Target, a NUDIX hydrolase from Actinomycetota: MGRSSDRVRGGPVSEPLPSGRDVEPLPSGPAADPRAPYARVAVVGLIARADHRGGRPAWLLLHRVDLGDCWDPPGGRAEEGEDLVSAVAREVREETGLEVRVVGPCYALLTVHKGERLLAVSMACRLLSDPDAVRLEPEGAIGWRWASEEEWEELAAVGRSSWSARDVRRVAAMVAALWEVDDD

Starting design, a 65-residue minibinder: MSEERRREAAEYLRETYEEILEQARDPEDRELFRIYLRLMYRITEDPFLKELARELLREYFGEEV

In silico complex, binder last:
């Protein structure tokens, strides 16, 4: 494993992206084109716990040094052929040991990650396991925290999260709305 | 109440997604977002998000779902 010198600083790294591929939708007829596009999709699991006093939720953020010392929700690249709901549950389990139920997509953005342009799809999740039982994978994130929305916005504002403070506010509101639908 | 909050959240998301689609220069990025909108339409149980996906697919891609 070589020494990393390609840290992201306060935002996506500007590098050339692979060119020229159409991302193919699911086929609806005869066998699909064998040139099916790369899986250029990452999934993000938005997981929260109720705070102690029943106030606003606290979000799970992982401390990632390979992205320029940022605090971001768990997530990773979808595997070829993997449905995105399964992908986010898998990534959460792999990175944190936590089990979640995916409620549904709530946010997306086009971004650059390690020099590759990709679509990051965020899924609202319900935590199914003990929130204190986080167990980080070896060679992964170096820490975790349950952060209030305000804490996450502050990290974003100073470049210590790959999210903007605006996006944090919007995604927090959307997840809360989806949890209300899910509770009905 | 809950319906109003969901509608407001979908409107905030619309603003964000319209900005992304207006600023996306690379056809591959636009096509990835189109695929995401189809996914959102298919799997979300939130009627406001389902309608948002339908509207954006129509407005930006000429696609009816």
């Amino acid at each position: 494993m070589g020494r990393s010198s390609d840290r992201v600083r306060g935002g996506p790294v500007s590098e050339p992206l692979p060119s020229g591929r159409d991302v193919e939708p699911l086929p609806s007829g005869p066998a699909a084109d064998p040139r099916a596009p790369y899986a250029r999709v990452a999934v993000v699991g938005l997981i929260a716990r109720a705070d102690h006093r029943g106030g606003r939720p606290a979000w799970l953020l992982l401390h990632r040094v390979d992205l320029g010392d940022c605090w971001d929700p768990p997530g990773g690249r979808a595997e070829e052929g993997e449905d995105l709901v399964s992908a986010v549950a898998r990534e959460v389990r792999e990175e944190t040991g936590l089990e979640v139920r995916v409620v549904g997509p709530c946010y997306a953005l086009l971004t650059v990650h390690k020099g590759e342009r990709l679509l990051a799809v965020s899924m609202a999740c319900r935590l199914l396991s003990d929130p204190d039982a986080v167990r980080l994978e070896p060679e992964g994130a170096i820490g975790w925290r349950w952060a209030s929305e305000e804490e996450w916005e502050e990290l974003a504002a100073v470049g210590r999260s790959s999210w903007s403070a605006r996006d944090v506010r919007r995604v927090a509101a959307m997840v809360a709305a989806l949890w209300e639908v899910d509770d009905d | 109440m809950s319906e109003e909050r969901r509608r407001e959240a979908a409107e905030y998301l619309r603003e964000t997604y319209e900005e992304i689609l207006e600023q996306a220069r690379d056809p591959e990025d636009r096509e990835l977002f189109r695929i995401y909108l189809r996914l959102m339409y298919r799997i979300t149980e939130d009627p406001f998000l389902k309608e948002l996906a339908r509207e954006l697919l129509r407005e930006y891609f000429g696609e009816e779902v």

The site was a largely hydrophobic surface of the target, formed by strand residues such as Pro105, Tyr107, Ala108, Leu110 and Leu119 and helix residues such as Leu84, Met174, Leu178 and Val181, with Arg117, Arg170 and Glu180 nearby. The binder met it mainly through its first two helices. All structures and binding changes described here are computational predictions, not experimental observations.

## Mutant 1: L32E

Introduced into the starting design, L32E was a predicted setback for binding. The binder's Leu32, in helix 2, had rested against the target's Leu119, and with glutamate there the complex could not be modelled reliably. Pressing a carboxylate against a hydrocarbon surface probably cost both packing and hydration.

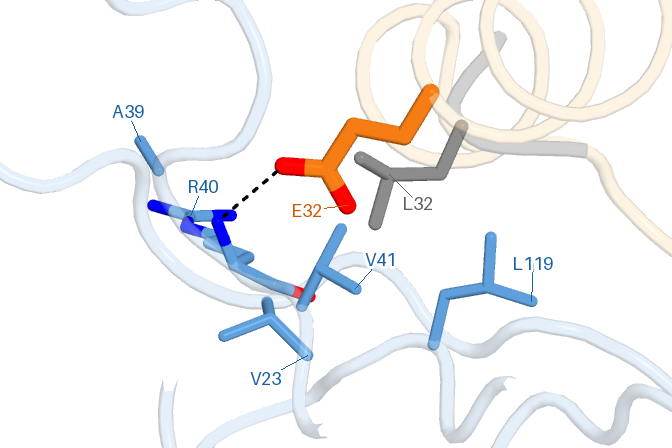
L32E near the target's Val23, Arg40 and Leu119, with the old side chain gray, the new one orange and target residues blue. Throughout, dashed lines are the polar contacts of just the one model drawn; the text counts only contacts that most of the models share.

## Mutant 2: A9V

With A9V in place, the binder was predicted to underperform the running best. Its Ala9, in helix 1, had sat against the target's Met174, and the mutant had no dependable placement. Valine is bulkier and less suited to helices, so this spot may have room only for something small.

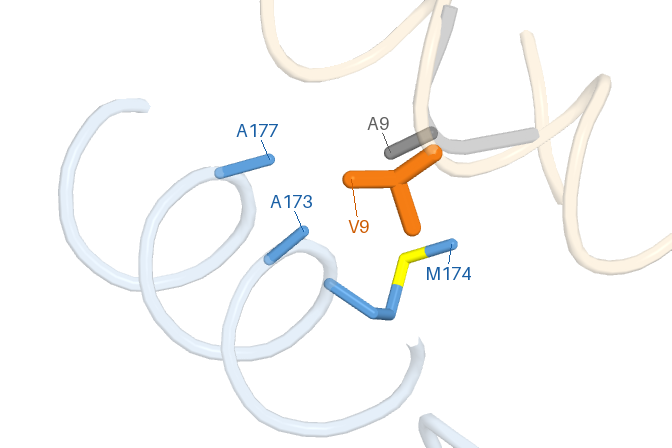
A9V, laid onto the earlier pose, beside the target's Ala173, Met174 and Ala177.

## Mutant 3: I43R

It seemed from the prediction that the I43R variant bound the target less strongly than the running best. The binder's Ile43, late in helix 2, had covered the target's Pro105, whereas arginine left the binding mode uncertain. A long, charged side chain was presumably a poor partner for the nonpolar proline ring.

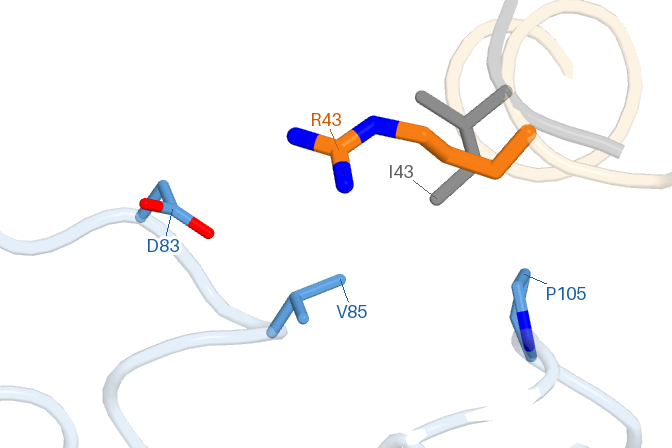
I43R near the target's Asp83, Val85 and Pro105.

## Mutant 4: A10D/E31Q

Introduced together, A10D/E31Q set back predicted binding. The binder's Ala10 had grazed the target's Met174, and its Glu31 had leaned on the target's Val23. No reliable complex emerged. Aspartate near methionine could be unfavorable, but the two substitutions' effects could not be separated.

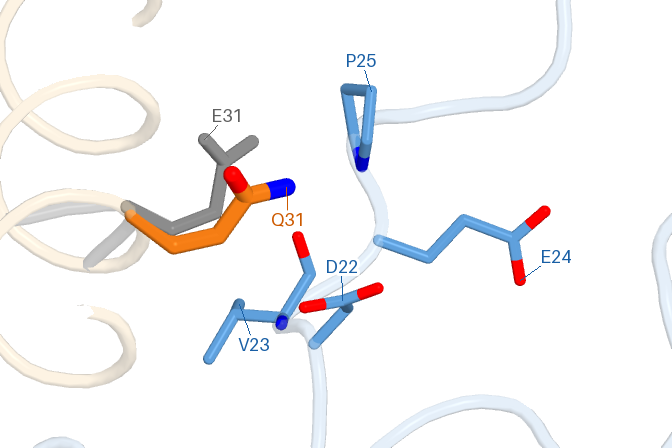
E31Q, laid onto the earlier pose, near the target's Val23, Glu24 and Pro25.

## Mutant 5: A10P

With A10P in place, the binder fell far short of the running best in the prediction. Its Ala10 had made only a glancing contact with the target's Met174, yet the mutant could not be placed with confidence. Proline lacks the amide hydrogen that a helix needs, so it likely distorted helix 1.

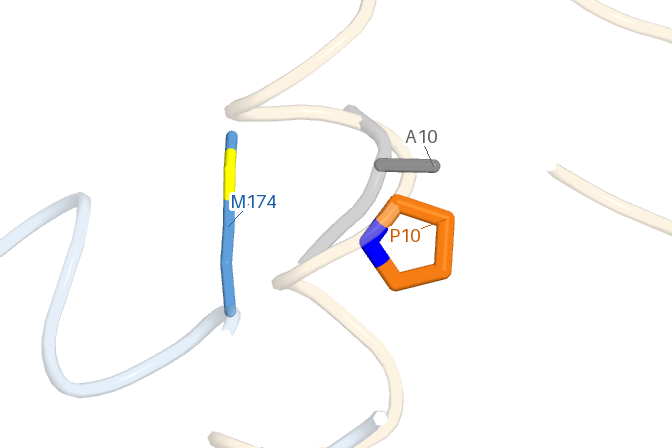
A10P beside the target's Met174.

## Mutant 6: I35F

The I35F variant appeared to bind more strongly than the running best in the model, and took its place. The binder's Ile35, in helix 2, had contacted the target's Val23 and Glu24; Phe35 instead reached the target's Tyr38 and Leu84, plausibly better partners for an aromatic ring. As the binder shifted, its Met1 met the target's Glu180, and its Arg5 lost a salt bridge to that residue.

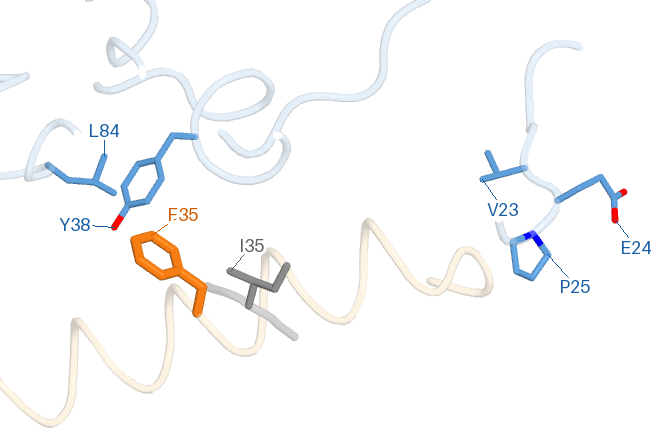
I35F among the target's Val23, Glu24, Tyr38 and Leu84.

## Mutant 7: R6M

Introduced into the I35F design, R6M was a computed setback for binding. The binder's Arg6 had lain across the target's Ala177 and Val181, while Met6 only brushed the target's Met174. The binder moved, and its Leu32 and Asp46 lost the target's Leu119 and Val181, respectively. Arginine's long aliphatic stem seems to have supplied packing that methionine did not reproduce.

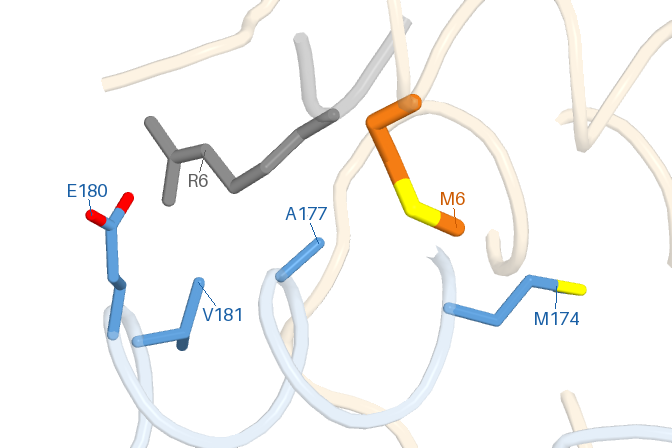
R6M near the target's Met174, Ala177 and Val181.

## Mutant 8: E15D

With E15D in place, the binder was predicted to underperform the running best by a wide margin. Its Glu15, in helix 1, had only just reached the target's Arg170. Asp15 had no lasting contact, and the binder docked differently. So faint a contact hardly explains the loss, though aspartate's lower helix propensity may have contributed.

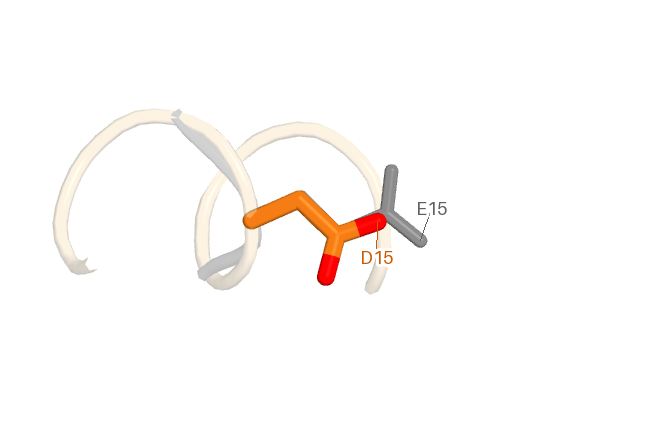
E15D, with the old binder laid onto the new pose and no target residue close enough to draw.

## Mutant 9: E45P

The E45P variant was predicted to bind far more strongly than the running best, and was carried forward with I35F. The binder's Glu45, in the loop after helix 2, had sat near the target's like-charged Asp182. Pro45 instead nestled against the target's Val103, Leu178 and Val181, although the accompanying shift parted the binder's Leu49 from the target's Met174. The gain probably came from trading repulsion for hydrophobic contact, in a loop able to accommodate proline.

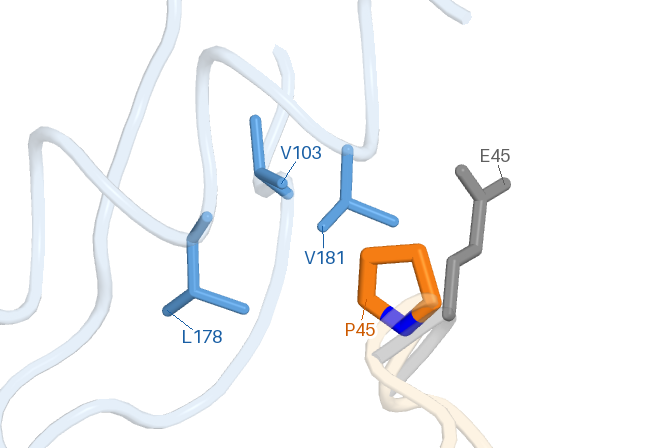
E45P, with the old binder laid onto the new pose, by the target's Val103, Leu178 and Val181.

## Mutant 10: E28F

Introduced into the I35F/E45P design, E28F was neutral for predicted binding and was not kept. The binder's Glu28, early in helix 2, had formed a salt bridge with the target's Arg40, and Phe28 packed against that arginine instead. The binder's Asp29 also lost its bridge to Arg40, while its Asp26 gained one to the target's Arg117. These exchanges may have cancelled out.

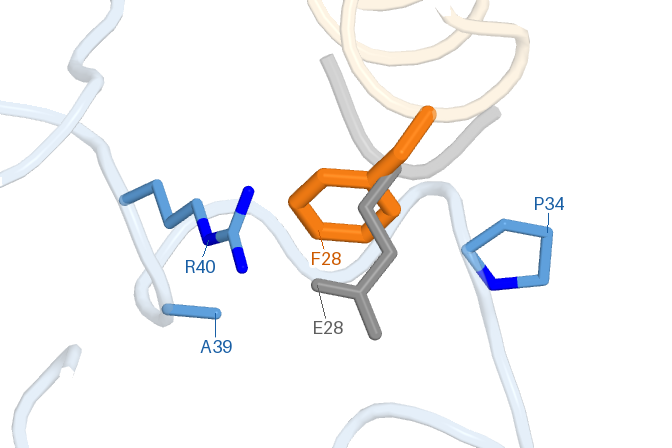
E28F near the target's Pro34, Ala39 and Arg40.

## Mutant 11: E28I

With E28I in place, the binder roughly matched the running best in the prediction, and the substitution was dropped. Its Ile28 scarcely reached the target's Arg40, and the salt bridges to that residue from binder positions 28 and 29 both disappeared. The binder's Tyr12 also left the target's Arg170. The Arg40 bridges apparently contributed little, perhaps because water competed for them.

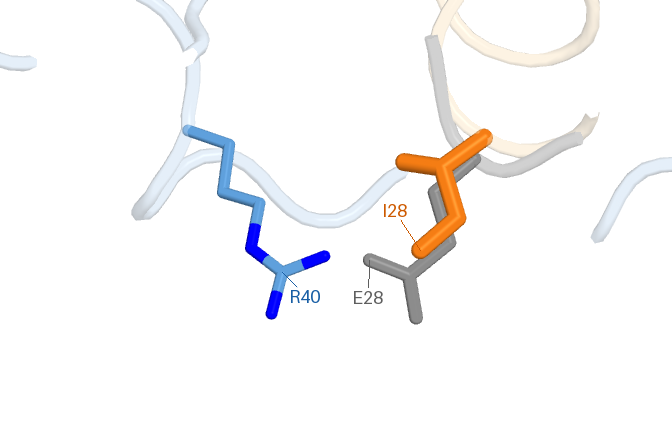
E28I beside the target's Arg40.

## Mutant 12: E22Y

The E22Y variant seemed, as modelled, to bind about as strongly as the running best, which stayed unchanged. The binder's Glu22, late in helix 1, had no persistent partner. Tyr22 lay against the target's Arg21, and the binder's Leu49 regained the target's Met174. Contact at this margin of the site may have been too exposed to add much.

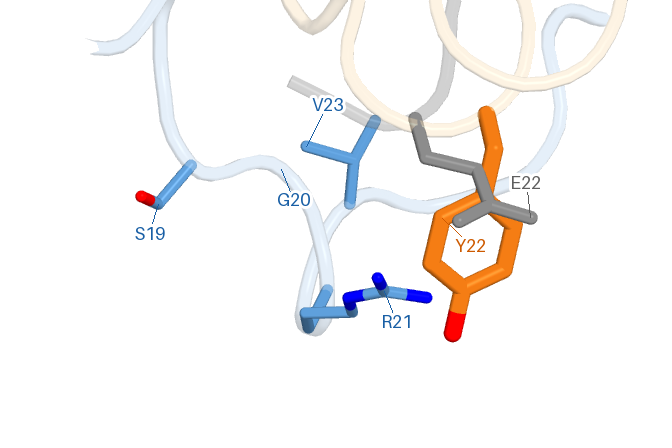
E22Y near the target's Ser19, Arg21 and Val23.

## Mutant 13: L13I

Introduced into the running best, L13I was a large predicted setback for binding. The binder's Leu13 had spanned the target's Tyr107 and Met174, but Ile13 kept only Met174. The binder shifted: its Tyr36 picked up Tyr107, while its Ile20 lost the target's Leu110 and its Asp29 and Leu32 lost the target's Arg40. Isoleucine is just as hydrophobic but branches nearer the backbone, which suggests that shape was decisive.

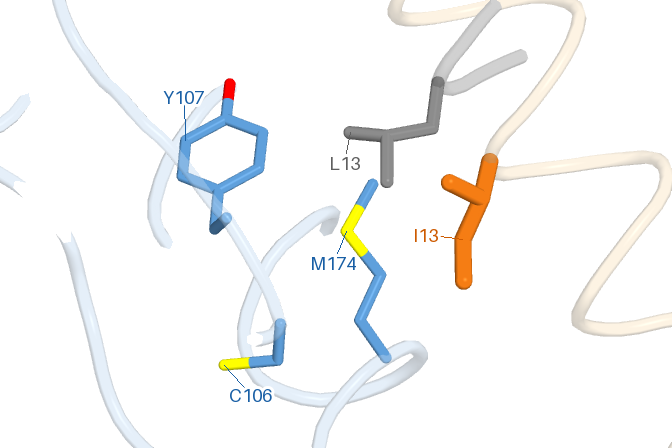
L13I by the target's Cys106, Tyr107 and Met174.

## Mutant 14: Y17K

With Y17K in place, the binder was computed to underperform the running best badly. Its Tyr17, in helix 1, had both packed against the target's Ala108 and hydrogen-bonded to that residue's backbone. Lys17 held no stable contact, and the binder's Arg6 and Leu13 lost packing, despite new contacts elsewhere. A rigid ring carrying a hydroxyl probably anchored the helix on this strand as a flexible lysine could not.

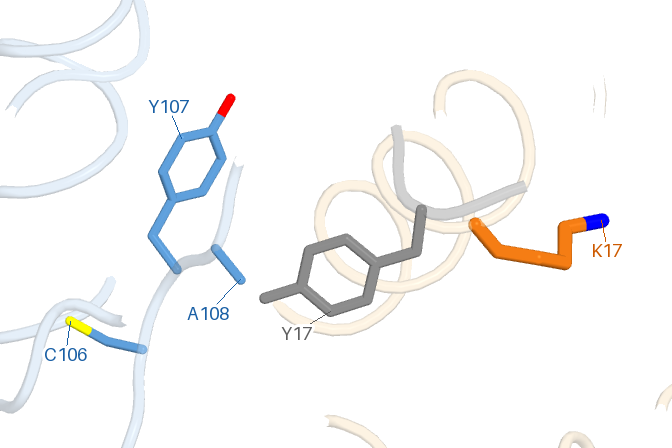
Y17K near the target's Cys106, Tyr107 and Ala108.

## Mutant 15: R25K/D46T

The R25K/D46T variant was predicted to bind far less strongly than the running best. Neither arginine nor lysine at binder loop position 25 engaged the target steadily. The binder's Asp46 had touched the target's Val181; Thr46 instead packed on the target's Val103 and hydrogen-bonded to its backbone, in a different binding mode. The new bond evidently did not compensate for the rearrangement, and neither substitution was tested alone.

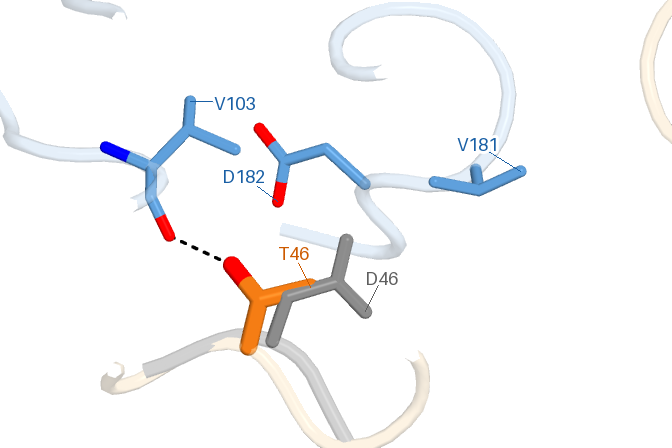
D46T, with the old binder laid onto the new pose, near the target's Val103, Val181 and Asp182.

## Mutant 16: Y12I/Q23N

Introduced together, Y12I/Q23N improved predicted binding, and both joined the running best. The binder's Ile12 packed against the target's Arg170 as Tyr12 had, while its Asn23 gave up the contact that Gln23 had made with the target's Leu17. The binder's Thr16 gained a hydrogen bond to Arg170. A smaller neighbor may have let that arginine settle better, but neither substitution could be credited individually.

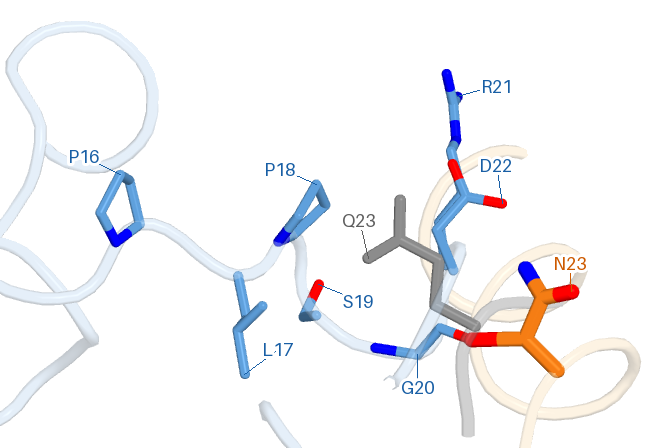
Q23N near the target's Leu17, Pro18, Ser19 and Arg21.

## Mutant 17: E28D

With E28D in place, the binder was predicted to match the running best, and the substitution was not retained. In this background its Glu28 had no consistent partner, and Asp28 merely skimmed the target's Ala31, Ala32 and Arg40. The binder's Met40 gained contact with the target's Pro105, without evident benefit. As with phenylalanine and isoleucine, position 28 appeared to matter little.

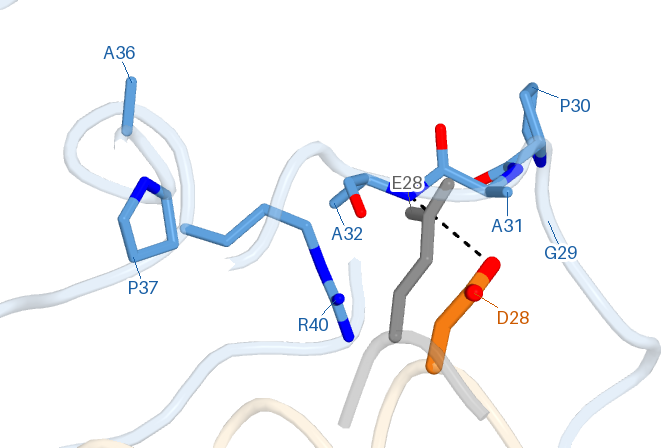
E28D near the target's Ala31, Ala32 and Arg40.

## What the target wants

The best design overall carried Y12I/Q23N/I35F/E45P. It was predicted to bind far better than the starting design, with a confidently modelled interface.

Final sequence: MSEERRREAAEILRETYEEILENARDPEDRELFRFYLRLMYRITPDPFLKELARELLREYFGEEV

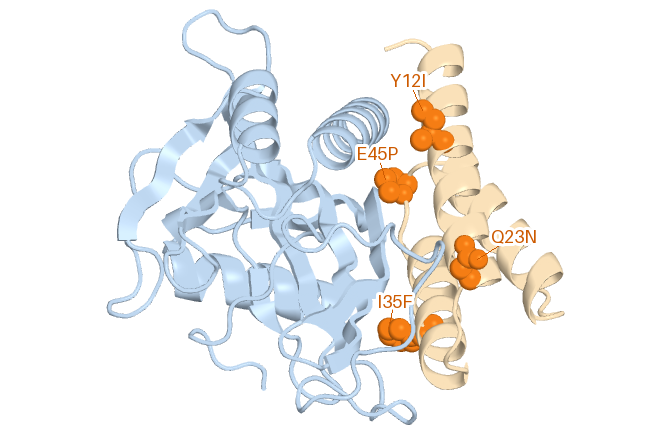
The final complex, with the target pale blue, the binder pale orange and side chains that differ from the start as orange spheres.

Along binder helix 1, the predictions favored a close fit: Arg6 across the target's Ala177 and Val181, a small Ala9 against Met174, Leu13 between Tyr107 and Met174, and Tyr17 bonded to the Ala108 backbone. The binder's Ile12 and Thr16 engaged the target's Arg170, although their separate contributions were not established.

Along helix 2 and the next loop, they favored nonpolar side chains: Leu32 on the target's Leu119, an aromatic Phe35 on Leu84, Ile43 on Pro105, and Pro45 against Val103, Leu178 and Val181. The binder's Ile20, Phe33, Tyr36, Leu39 and Leu49 extended this packing, and its Asp29 paired with the target's Arg117, but none of these was varied.

The predictions argued against charge at binder positions 17, 32 and 43, an acid near the target's Asp182, and proline within helix 1. Even the modest substitutions A9V, L13I and E15D were unfavorable, while the changes tried at peripheral binder positions 22 and 28 offered no predicted gain.